The target was a non-specific serine/threonine protein kinase from Colocasia esculenta.

Target sequence: MLLDKTTVAVKRISNNGVQGKREFCTEIAVIDNIHHVNLVKFRGFCVQASKQLLLYKFMNRGSLDRTLFAAVGSPVLEWGERVEIVLGMARGLPYLHGGCDHKIIHCDVKPENILLGDHSQVKISDFGLSKLLAPEQPTHFTTMRGTWGYLAPEWLTNSAISDHTDVYSYDMVLLEIVHGRKNYVVVRHIDDTYLGSRGRI

Starting binder sequence: KRKKIMKLAREIQQLDDGSPEDEKKLEKLMKKFFKEMMKAHADEEMDEEDKEIAKLMKALLGDDDEDAPLYMLIPNN

A model of the two together, with the target as the first chain:
Amino acid sequence: MLLDKTTVAVKRISNNGVQGKREFCTEIAVIDNIHHVNLVKFRGFCVQASKQLLLYKFMNRGSLDRTLFAAVGSPVLEWGERVEIVLGMARGLPYLHGGCDHKIIHCDVKPENILLGDHSQVKISDFGLSKLLAPEQPTHFTTMRGTWGYLAPEWLTNSAISDHTDVYSYDMVLLEIVHGRKNYVVVRHIDDTYLGSRGRI
Amino acid sequence: KRKKIMKLAREIQQLDDGSPEDEKKLEKLMKKFFKEMMKAHADEEMDEEDKEIAKLMKALLGDDDEDAPLYMLIPNN
């Protein structure tokens, strides 16, 4: 939804159950606590009965997946822009992990949650699934969350998660940025995708 | 302060989806959470853009007065 000379994005949390309310409050708490150029800027929230709305600064180029995985013949992301996206994520994630008062693990890093704007703006979004850790708790066991194809191995083995969980997901996105296409072959062989050898393309 | 907000958010995260007692606890925690959010931002100054967004937020809530709407604008940094 657009205001006259001001643009905001409106997100409705349509799940009115416990999980939806949990995601709503998590997102508010995270975004209120963070101040970083590579993380989305929160403008406010509304709550009334079944309406749970979040307002953000509008990112006019949409999410990375729309540009990165566009149909054949669509304009390809220029190398300079790909570098800016990679750098923006690399600045934003460490801030979540150790640059603010609380350790935050995003838990759902993927191209759909990377927003793009004018002038090479890159912002990480969607903190509803984030795990909020006390300052003295560097790792934690929790219910598996996130998106297939970006899940770190510790999710699959029910091991404790940490900031390395997000680093793994970021590495998967990095490969997709370099290739300009999905890592969909991950479905065939996780071992091939999770090998320690990175990025020889 | 934001320490209280983050603590409340962590408590909310630990609630179980299928527990009736946790649903009641969720309601209490959410009330505290939003109260602390309102306190943390009570004195923040709004610019002209913030005022236009506040008008939009009131319009989005509609006119149902029975469950008094809770909304909050976080001013631009």
């Amino acid at each position: 939804m657009l205001l006259d000379k001001t643009t905001v994005a409106v997100k409705r949390i349509s799940n009115n159950g416990v999980q939806g309310k949990r995601e709503f409050c998590t997102e508010i708490a995270v975004i209120d606590n963070i101040h970083h150029v590579n993380l989305v800027k929160f403008r406010g929230f509304c709550v009334q009965a079944s309406k749970q709305l979040l307002l953000y600064k509008f990112m006019n180029r949409g999410s990375l997946d729309r540009t990165l995985f566009a149909a054949v013949g669509s304009p390809v992301l220029e190398w300079g822009e790909r570098v800016e996206i990679v750098l923006g994520m690399a600045r934003g994630l460490p801030y979540l992990h150790g640059g603010c008062d609380h350790k935050i693990i995003h838990c759902d890093v993927k191209p759909e949650n990377i927003l793009l704007g004018d002038h090479s703006q890159v912002k990480i979004s969607d903190f509803g699934l984030s795990k909020l850790l006390a300052p003295e708790q560097p790792t934690h066991f929790t219910t598996m969350r996130g998106t297939w194809g970006y899940l770190a191995p510790e999710w699959l083995t029910n091991s404790a998660i940490s900031d390395h969980t997000d680093v793994y997901s970021y590495d998967m996105v990095l490969l997709e940025i370099v290739h300009g296409r999905k890592n969909y072959v991950v479905v065939r062989h996780i071992d091939d995708t999770y090998l320690g050898s990175r990025g020889r393309i | 302060k934001r320490k209280k907000i983050m603590k409340l958010a962590r408590e909310i995260q630990q609630l179980d989806d299928g527990s009736p007692e946790d649903e009641k606890k969720l309601e209490k925690l959410m009330k505290k959470f939003f109260k602390e959010m309102m306190k943390a931002h009570a004195d923040e100054e709004m610019d002209e853009e913030d005022k236009e967004i506040a008008k939009l937020m009131k319009a989005l809530l509609g006119d149902d007065d029975e469950d008094a709407p809770l909304y909050m604008l976080i001013p631009n940094n």

Every structure and effect on binding described here was computed, and none was measured.

## Round 1: binder positions 3 and 10

Lys3→Arg and Arg10→Met altered the binder's first helix. Lys3 had grazed the target's His102, while Arg10 hydrogen-bonded to it and lay against Leu132, Leu133 and Ala134. The model expected binding to hold, and the starting design was retained. Met10 lost the hydrogen bond but still covered both leucines, suggesting that nonpolar contact could suffice there. Arg3 remained marginal.

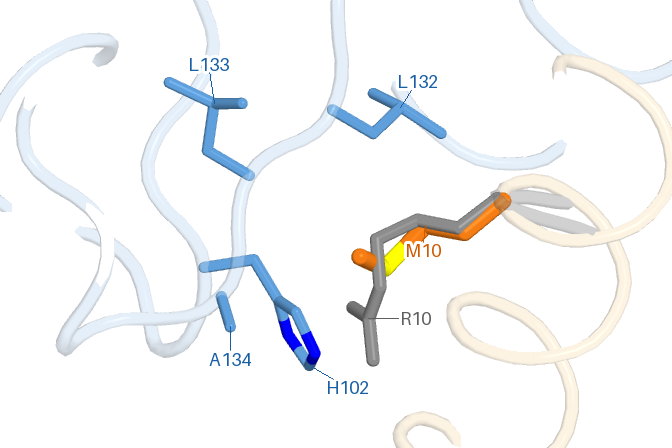
Arg10→Met beside the target's His102, Leu132, Leu133 and Ala134, with the old side chain gray, the new one orange and target residues blue. Only one of the repeated predictions is pictured each time, with dashes for its possible hydrogen bonds; only those that persist from model to model count as bonds in the text.

## Round 2: binder positions 17 and 68

Asp17→Pro and Ala68→Glu changed two loops. Asp17 had formed a salt bridge with the target's Arg22, and Ala68 had no lasting partner. In this variant the predicted hold on the target was essentially unchanged, so neither replacement was kept. Pro17 rested against the target's Val18 and Arg22, perhaps offsetting the lost charge pair, while Glu68 found no partner either.

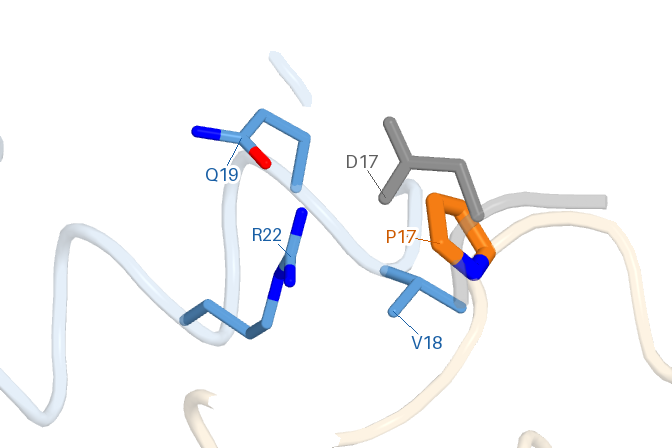
Asp17→Pro near the target's Val18, Gln19 and Arg22.

## Round 3: binder positions 10 and 68

Arg10→Met was paired with Ala68→Glu, replacing the hydrogen-bond partner of the target's His102 and an unengaged loop residue. The computed effect on binding was negligible, and the starting design stayed. Met10 covered the target's Leu132, Leu133 and Ala134, much as arginine had, and Glu68 only brushed its Gln48.

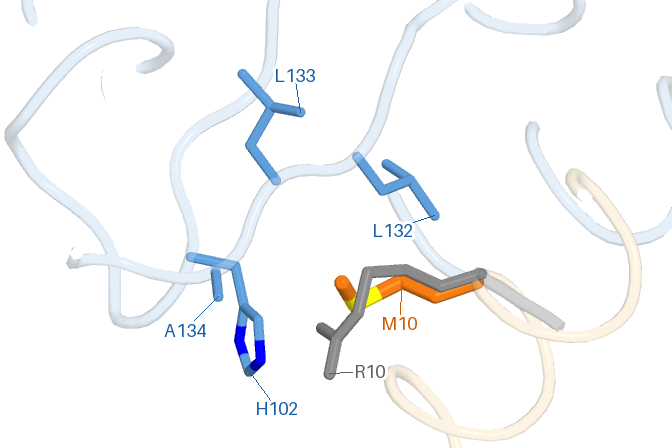
Arg10→Met with the target's His102 and Leu132 to Ala134.

## Round 4: binder positions 50 and 53

Asp50→Met and Ile53→Phe fell in the third helix. Asp50 had made a salt bridge with the target's Arg43, and Ile53 had touched Thr6 and Val8. With both in place, the binder was predicted to bind about as before, and the pair was dropped. Met50 made no stable contact, whereas the larger Phe53 also reached the target's Leu3 and Leu55. A loss and a gain may have cancelled.

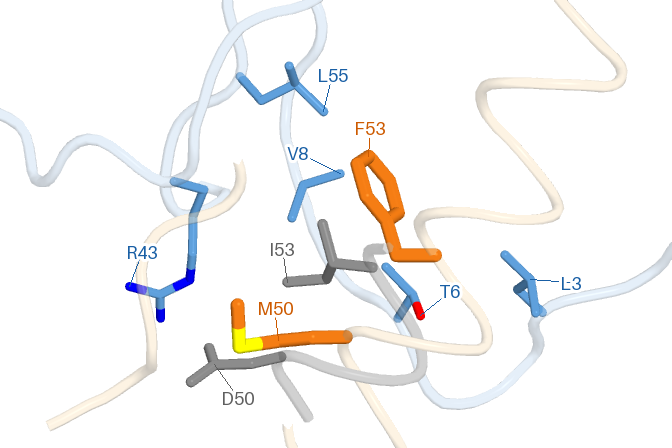
Ile53→Phe and Asp50→Met among the target's Leu3, Thr6, Val8, Arg43 and Leu55.

## Round 5: binder positions 10 and 17

Arg10→Met and Asp17→Pro together removed the hydrogen bond to the target's His102 and the salt bridge to its Arg22. They had a neutral influence on modelled binding and were not retained. Met10 lay against the target's Leu132 and Leu133, and Pro17 against Val18 and Arg22. Both polar links appeared dispensable, possibly because water competes well for such groups.

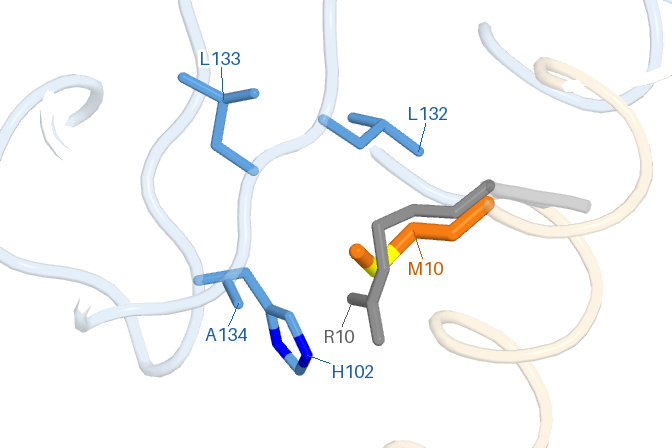
Arg10→Met alongside the target's His102, Leu132, Leu133 and Ala134.

## Round 6: binder positions 2 and 61

Arg2→His and Leu61→Ala affected the first and third helices. Arg2 had formed a salt bridge with the target's Asp32, and Leu61 had leaned on Cys46 and Gln48. The model expected little change in binding, leaving the starting design in place. His2 hydrogen-bonded to Asp32, plausibly standing in for arginine. The small Ala61 made only glancing contacts, yet no net cost appeared.

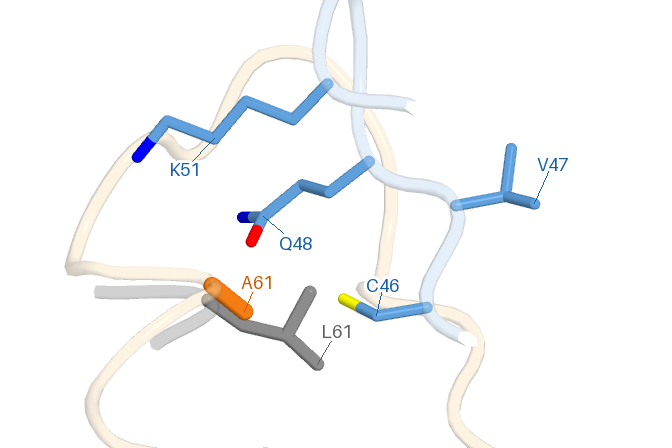
Leu61→Ala near the target's Cys46, Val47, Gln48 and Lys51.

## Round 7: binder positions 2 and 75

Arg2→His was combined with Pro75→Val. Arg2 had paired with the target's Asp32, while Pro75, in the binder's terminal strand, had no persistent contact. This variant's predicted hold on the target was far stronger, and it became the best design so far.

His2 again hydrogen-bonded to Asp32. Val75 settled against the target's Phe42 and Arg43 and bonded backbone to backbone with Arg43, a role Ile74 had played in the starting design. Proline lacks the amide hydrogen that strand pairing uses, whereas valine supplies it and favors extended conformations. That made Val75 the likelier cause, although it was not tested alone.

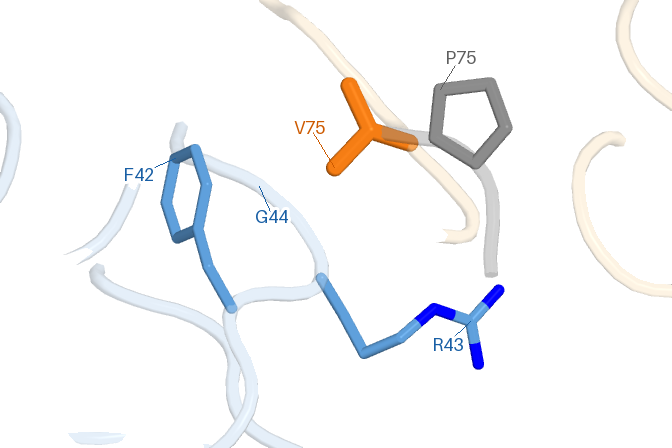
Pro75→Val beside the target's Phe42, Arg43 and Gly44.

## Round 8: binder positions 66 and 70

Glu66→Pro and Leu70→Met lay in the loop before the strand. Glu66 had skimmed the target's Gln48, and Leu70 had rested on it. The calculated effect on binding was close to nil, and neither was carried forward. Both new residues reproduced the old contacts, suggesting that this loop was not selective about these side chains.

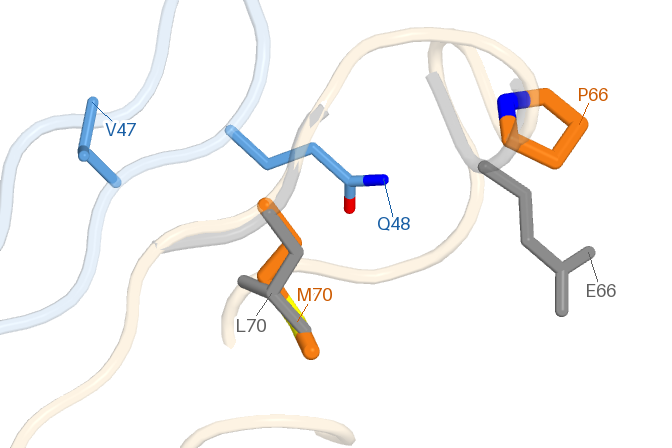
Leu70→Met and Glu66→Pro near the target's Val47 and Gln48.

## Round 9: binder positions 10 and 33

Arg10→Met was joined by Phe33→Leu in the second helix. Arg10 now lay against the target's Leu132 and Leu133, and Phe33 against the helix residues Cys25, Ile28 and Ala29. Once both were made, the binder was predicted to bind more tightly, giving a new best design so far.

Met10 extended to the target's Ala134. Leu33 kept Cys25 and Ile28, and the binder's Phe34 moved its contact from Cys25 to Ile28. A smaller nonpolar residue may have let the helices fit better. Met10 had appeared only in neutral variants before, but those lacked Val75, so the credit could not be divided.

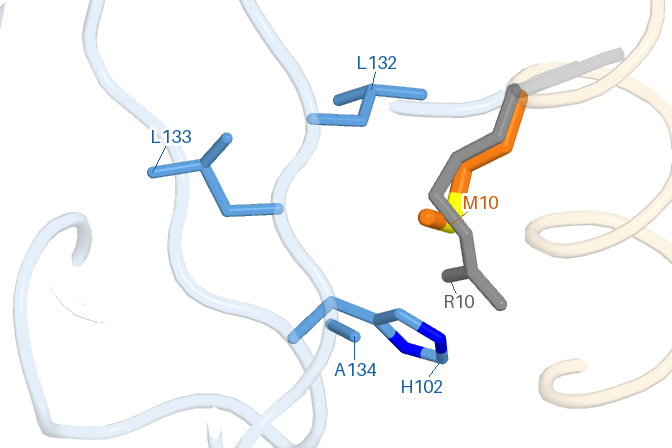
Arg10→Met facing the target's His102, Leu132, Leu133 and Ala134.

## Round 10: binder positions 17 and 72

Asp17→Pro accompanied Met72→Leu in the strand. Asp17 had paired with the target's Arg22, and Met72 had touched Cys46. Their influence on predicted binding was neutral, so both were set aside. Pro17 met the target's Val18, and Leu72 preserved the Cys46 contact, as might be expected when one medium-sized nonpolar residue replaces another.

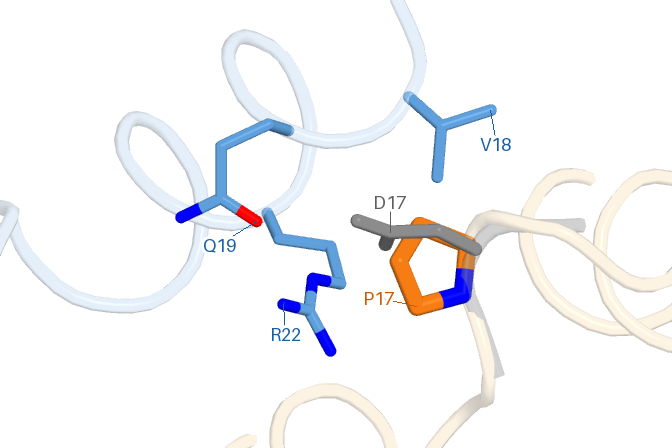
Asp17→Pro with the target's Val18, Gln19 and Arg22.

## Round 11: binder positions 17 and 60

Asp17→Gly removed the partner of the target's Arg22, and Leu60→Phe enlarged a third-helix residue that had touched its Val10. The model expected binding to stay level, and the best design so far stood. Gly17 made almost no contact, further evidence that the salt bridge was optional. Phe60 traded Val10 for the target's Met1 and Leu53, apparently relocating nonpolar contact without improving it.

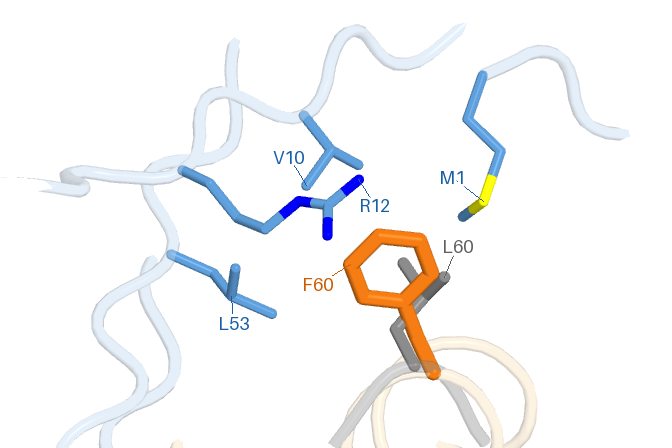
Leu60→Phe among the target's Met1, Val10, Arg12 and Leu53.

## Round 12: binder positions 62 and 66

Gly62→Ala and Glu66→Gln changed the loop after the third helix. Both old residues had faintly touched the target's Gln48, and Gly62 also Lys51. The variant's modelled hold was much the same, and it was not kept. Neither new residue maintained a contact, and the binder's Asp65 let go of Gln48 and Ala49, so these loop interactions probably contributed little.

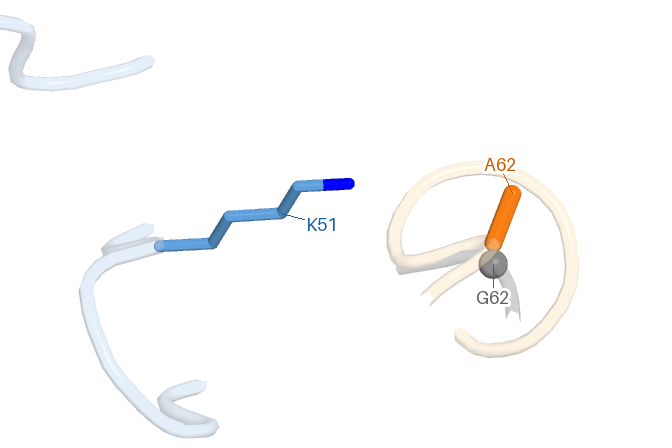
Gly62→Ala near the target's Lys51.

## Round 13: binder positions 12 and 15

Ile12→Val and Leu15→Ala shortened two residues around the end of the first helix. Ile12 had lain against the target's Arg22 and Cys25, and the Leu15 backbone had hydrogen-bonded to Arg22. No appreciable effect on binding was computed, and neither was adopted. Val12 kept both contacts and added a backbone bond to Arg22. Ala15 retained its own, which presumably needed no long side chain.

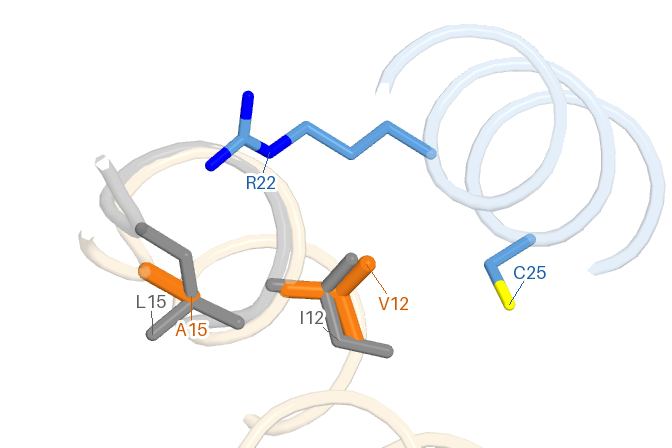
Ile12→Val and Leu15→Ala beside the target's Arg22 and Cys25.

## Round 14: binder positions 17 and 33

Asp17→Tyr and Leu33→Tyr replaced the partner of the target's Arg22 and the leucine against its Cys25 and Ile28. With the two tyrosines, the binder was predicted to bind more loosely, and the variant was discarded.

Tyr17 touched the target's Val18, Gln19 and Arg22, hydrogen-bonding to Gln19. Tyr33 bonded to the backbone of Cys25 and Ala29, while the binder's Phe34 lost Ile28. The added bonds did not explain the decline. A bulky, polar-tipped ring may have suited the nonpolar site at 33 poorly, though Tyr17 could also have contributed.

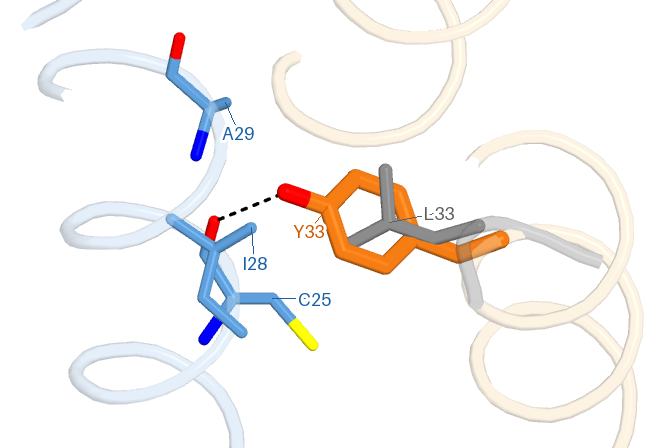
Leu33→Tyr against the target's Cys25, Ile28 and Ala29.

## Round 15: binder positions 33 and 49

Leu33→Asn came with Glu49→Leu in the third helix. Leu33 had covered the target's Cys25 and Ile28, and Glu49 had only grazed Thr7 and Arg43. The pair disfavored binding in the prediction and was rejected. Leu49 touched the target's Thr6, but Asn33 lost Ile28 and scarcely reached Cys25. A short polar side chain probably left that patch poorly covered, although the two replacements were not separated.

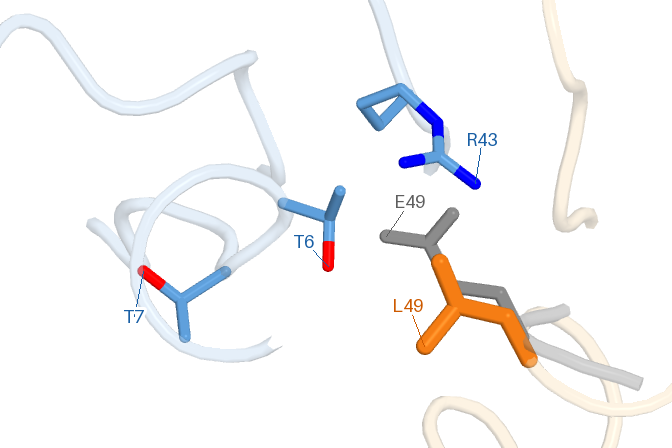
Glu49→Leu near the target's Thr6, Thr7 and Arg43.

## Round 16: binder positions 70 and 74

Leu70→Asn and Ile74→Val altered the strand and its approach. Leu70 had rested on the target's Gln48, and Ile74 had lightly touched Arg43, Gly44 and Leu55. The model expected binding to remain similar, so neither was kept. Asn70 hydrogen-bonded to the backbone of the target's Val47 and Ala49, perhaps making up for the lost leucine contact. Val74 stayed peripheral.

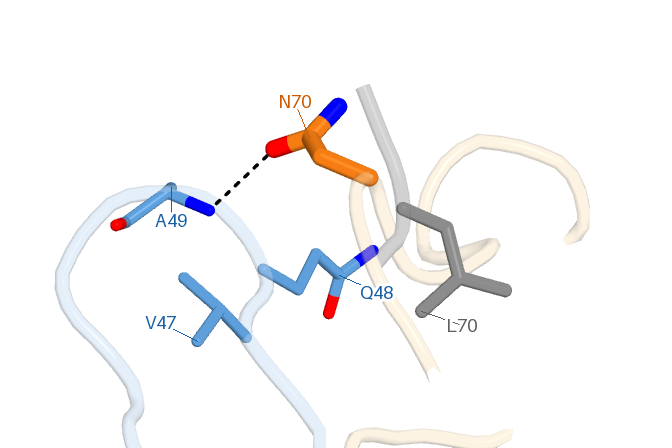
Leu70→Asn beside the target's Val47, Gln48 and Ala49.

## Round 17: binder positions 10 and 75

Met10→Arg and Val75→Pro restored two starting residues. Met10 had covered the target's Leu132 to Ala134, and Val75 had lain against Phe42 and paired with the Arg43 backbone. The variant's predicted hold was far weaker, and both reversions were rejected.

Arg10 kept the methionine's contacts and regained the bond to the target's His102. Pro75 lost Phe42 and the backbone bonds. As in round 7, the evidence pointed to strand pairing at position 75, without isolating it.

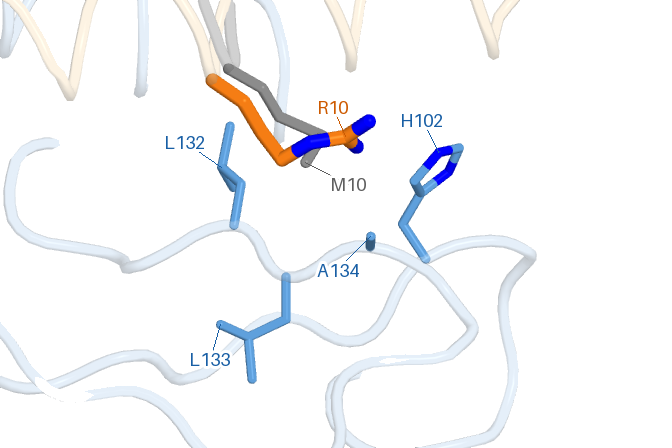
Met10→Arg with the target's His102, Leu132, Leu133 and Ala134.

## What the predictions favored

The best design overall came from round 9 and carried Arg2→His, Arg10→Met, Phe33→Leu and Pro75→Val. It had a confidently modelled interface and was predicted to bind far better than the start.

Final binder sequence: KHKKIMKLAMEIQQLDDGSPEDEKKLEKLMKKLFKEMMKAHADEEMDEEDKEIAKLMKALLGDDDEDAPLYMLIVNN

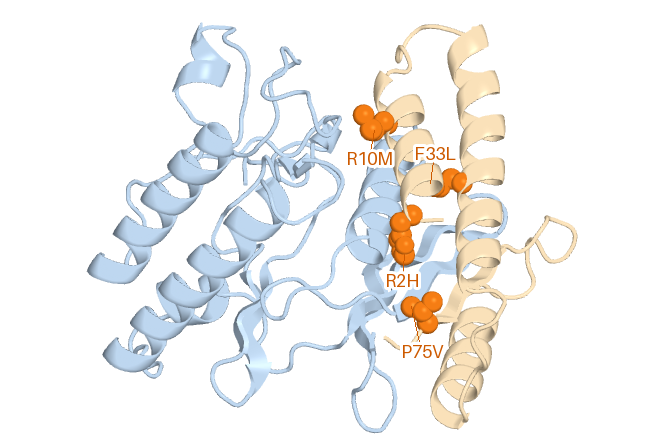
The final complex, with the target pale blue, the binder pale orange and side chains that differ from the start as orange spheres.

The predictions favored a binder strand paired along the target's strand, with Tyr71, Leu73 and Val75 bonding to the backbone of the target's Val47, Phe45 and Arg43. Relative to the start, this pairing had slid by one residue. Position 75 appeared to need a strand-forming residue with a free amide hydrogen.

They also favored nonpolar cover for the target's helix, with leucine at binder position 33 against Cys25 and Ile28. The binder's Phe34 and Met37, never varied, bridged Ile28 and Phe45 of the target. Met6 and Met10 covered the target's Leu132 region, though arginine also fitted at 10, and either histidine or arginine at 2 could engage its Asp32.

The salt bridge from binder position 17 seemed optional, and loop changes between 62 and 70 brought no predicted gain. The replacements to avoid, judging from paired changes, were proline at 75 and polar side chains at 33, whether large or small.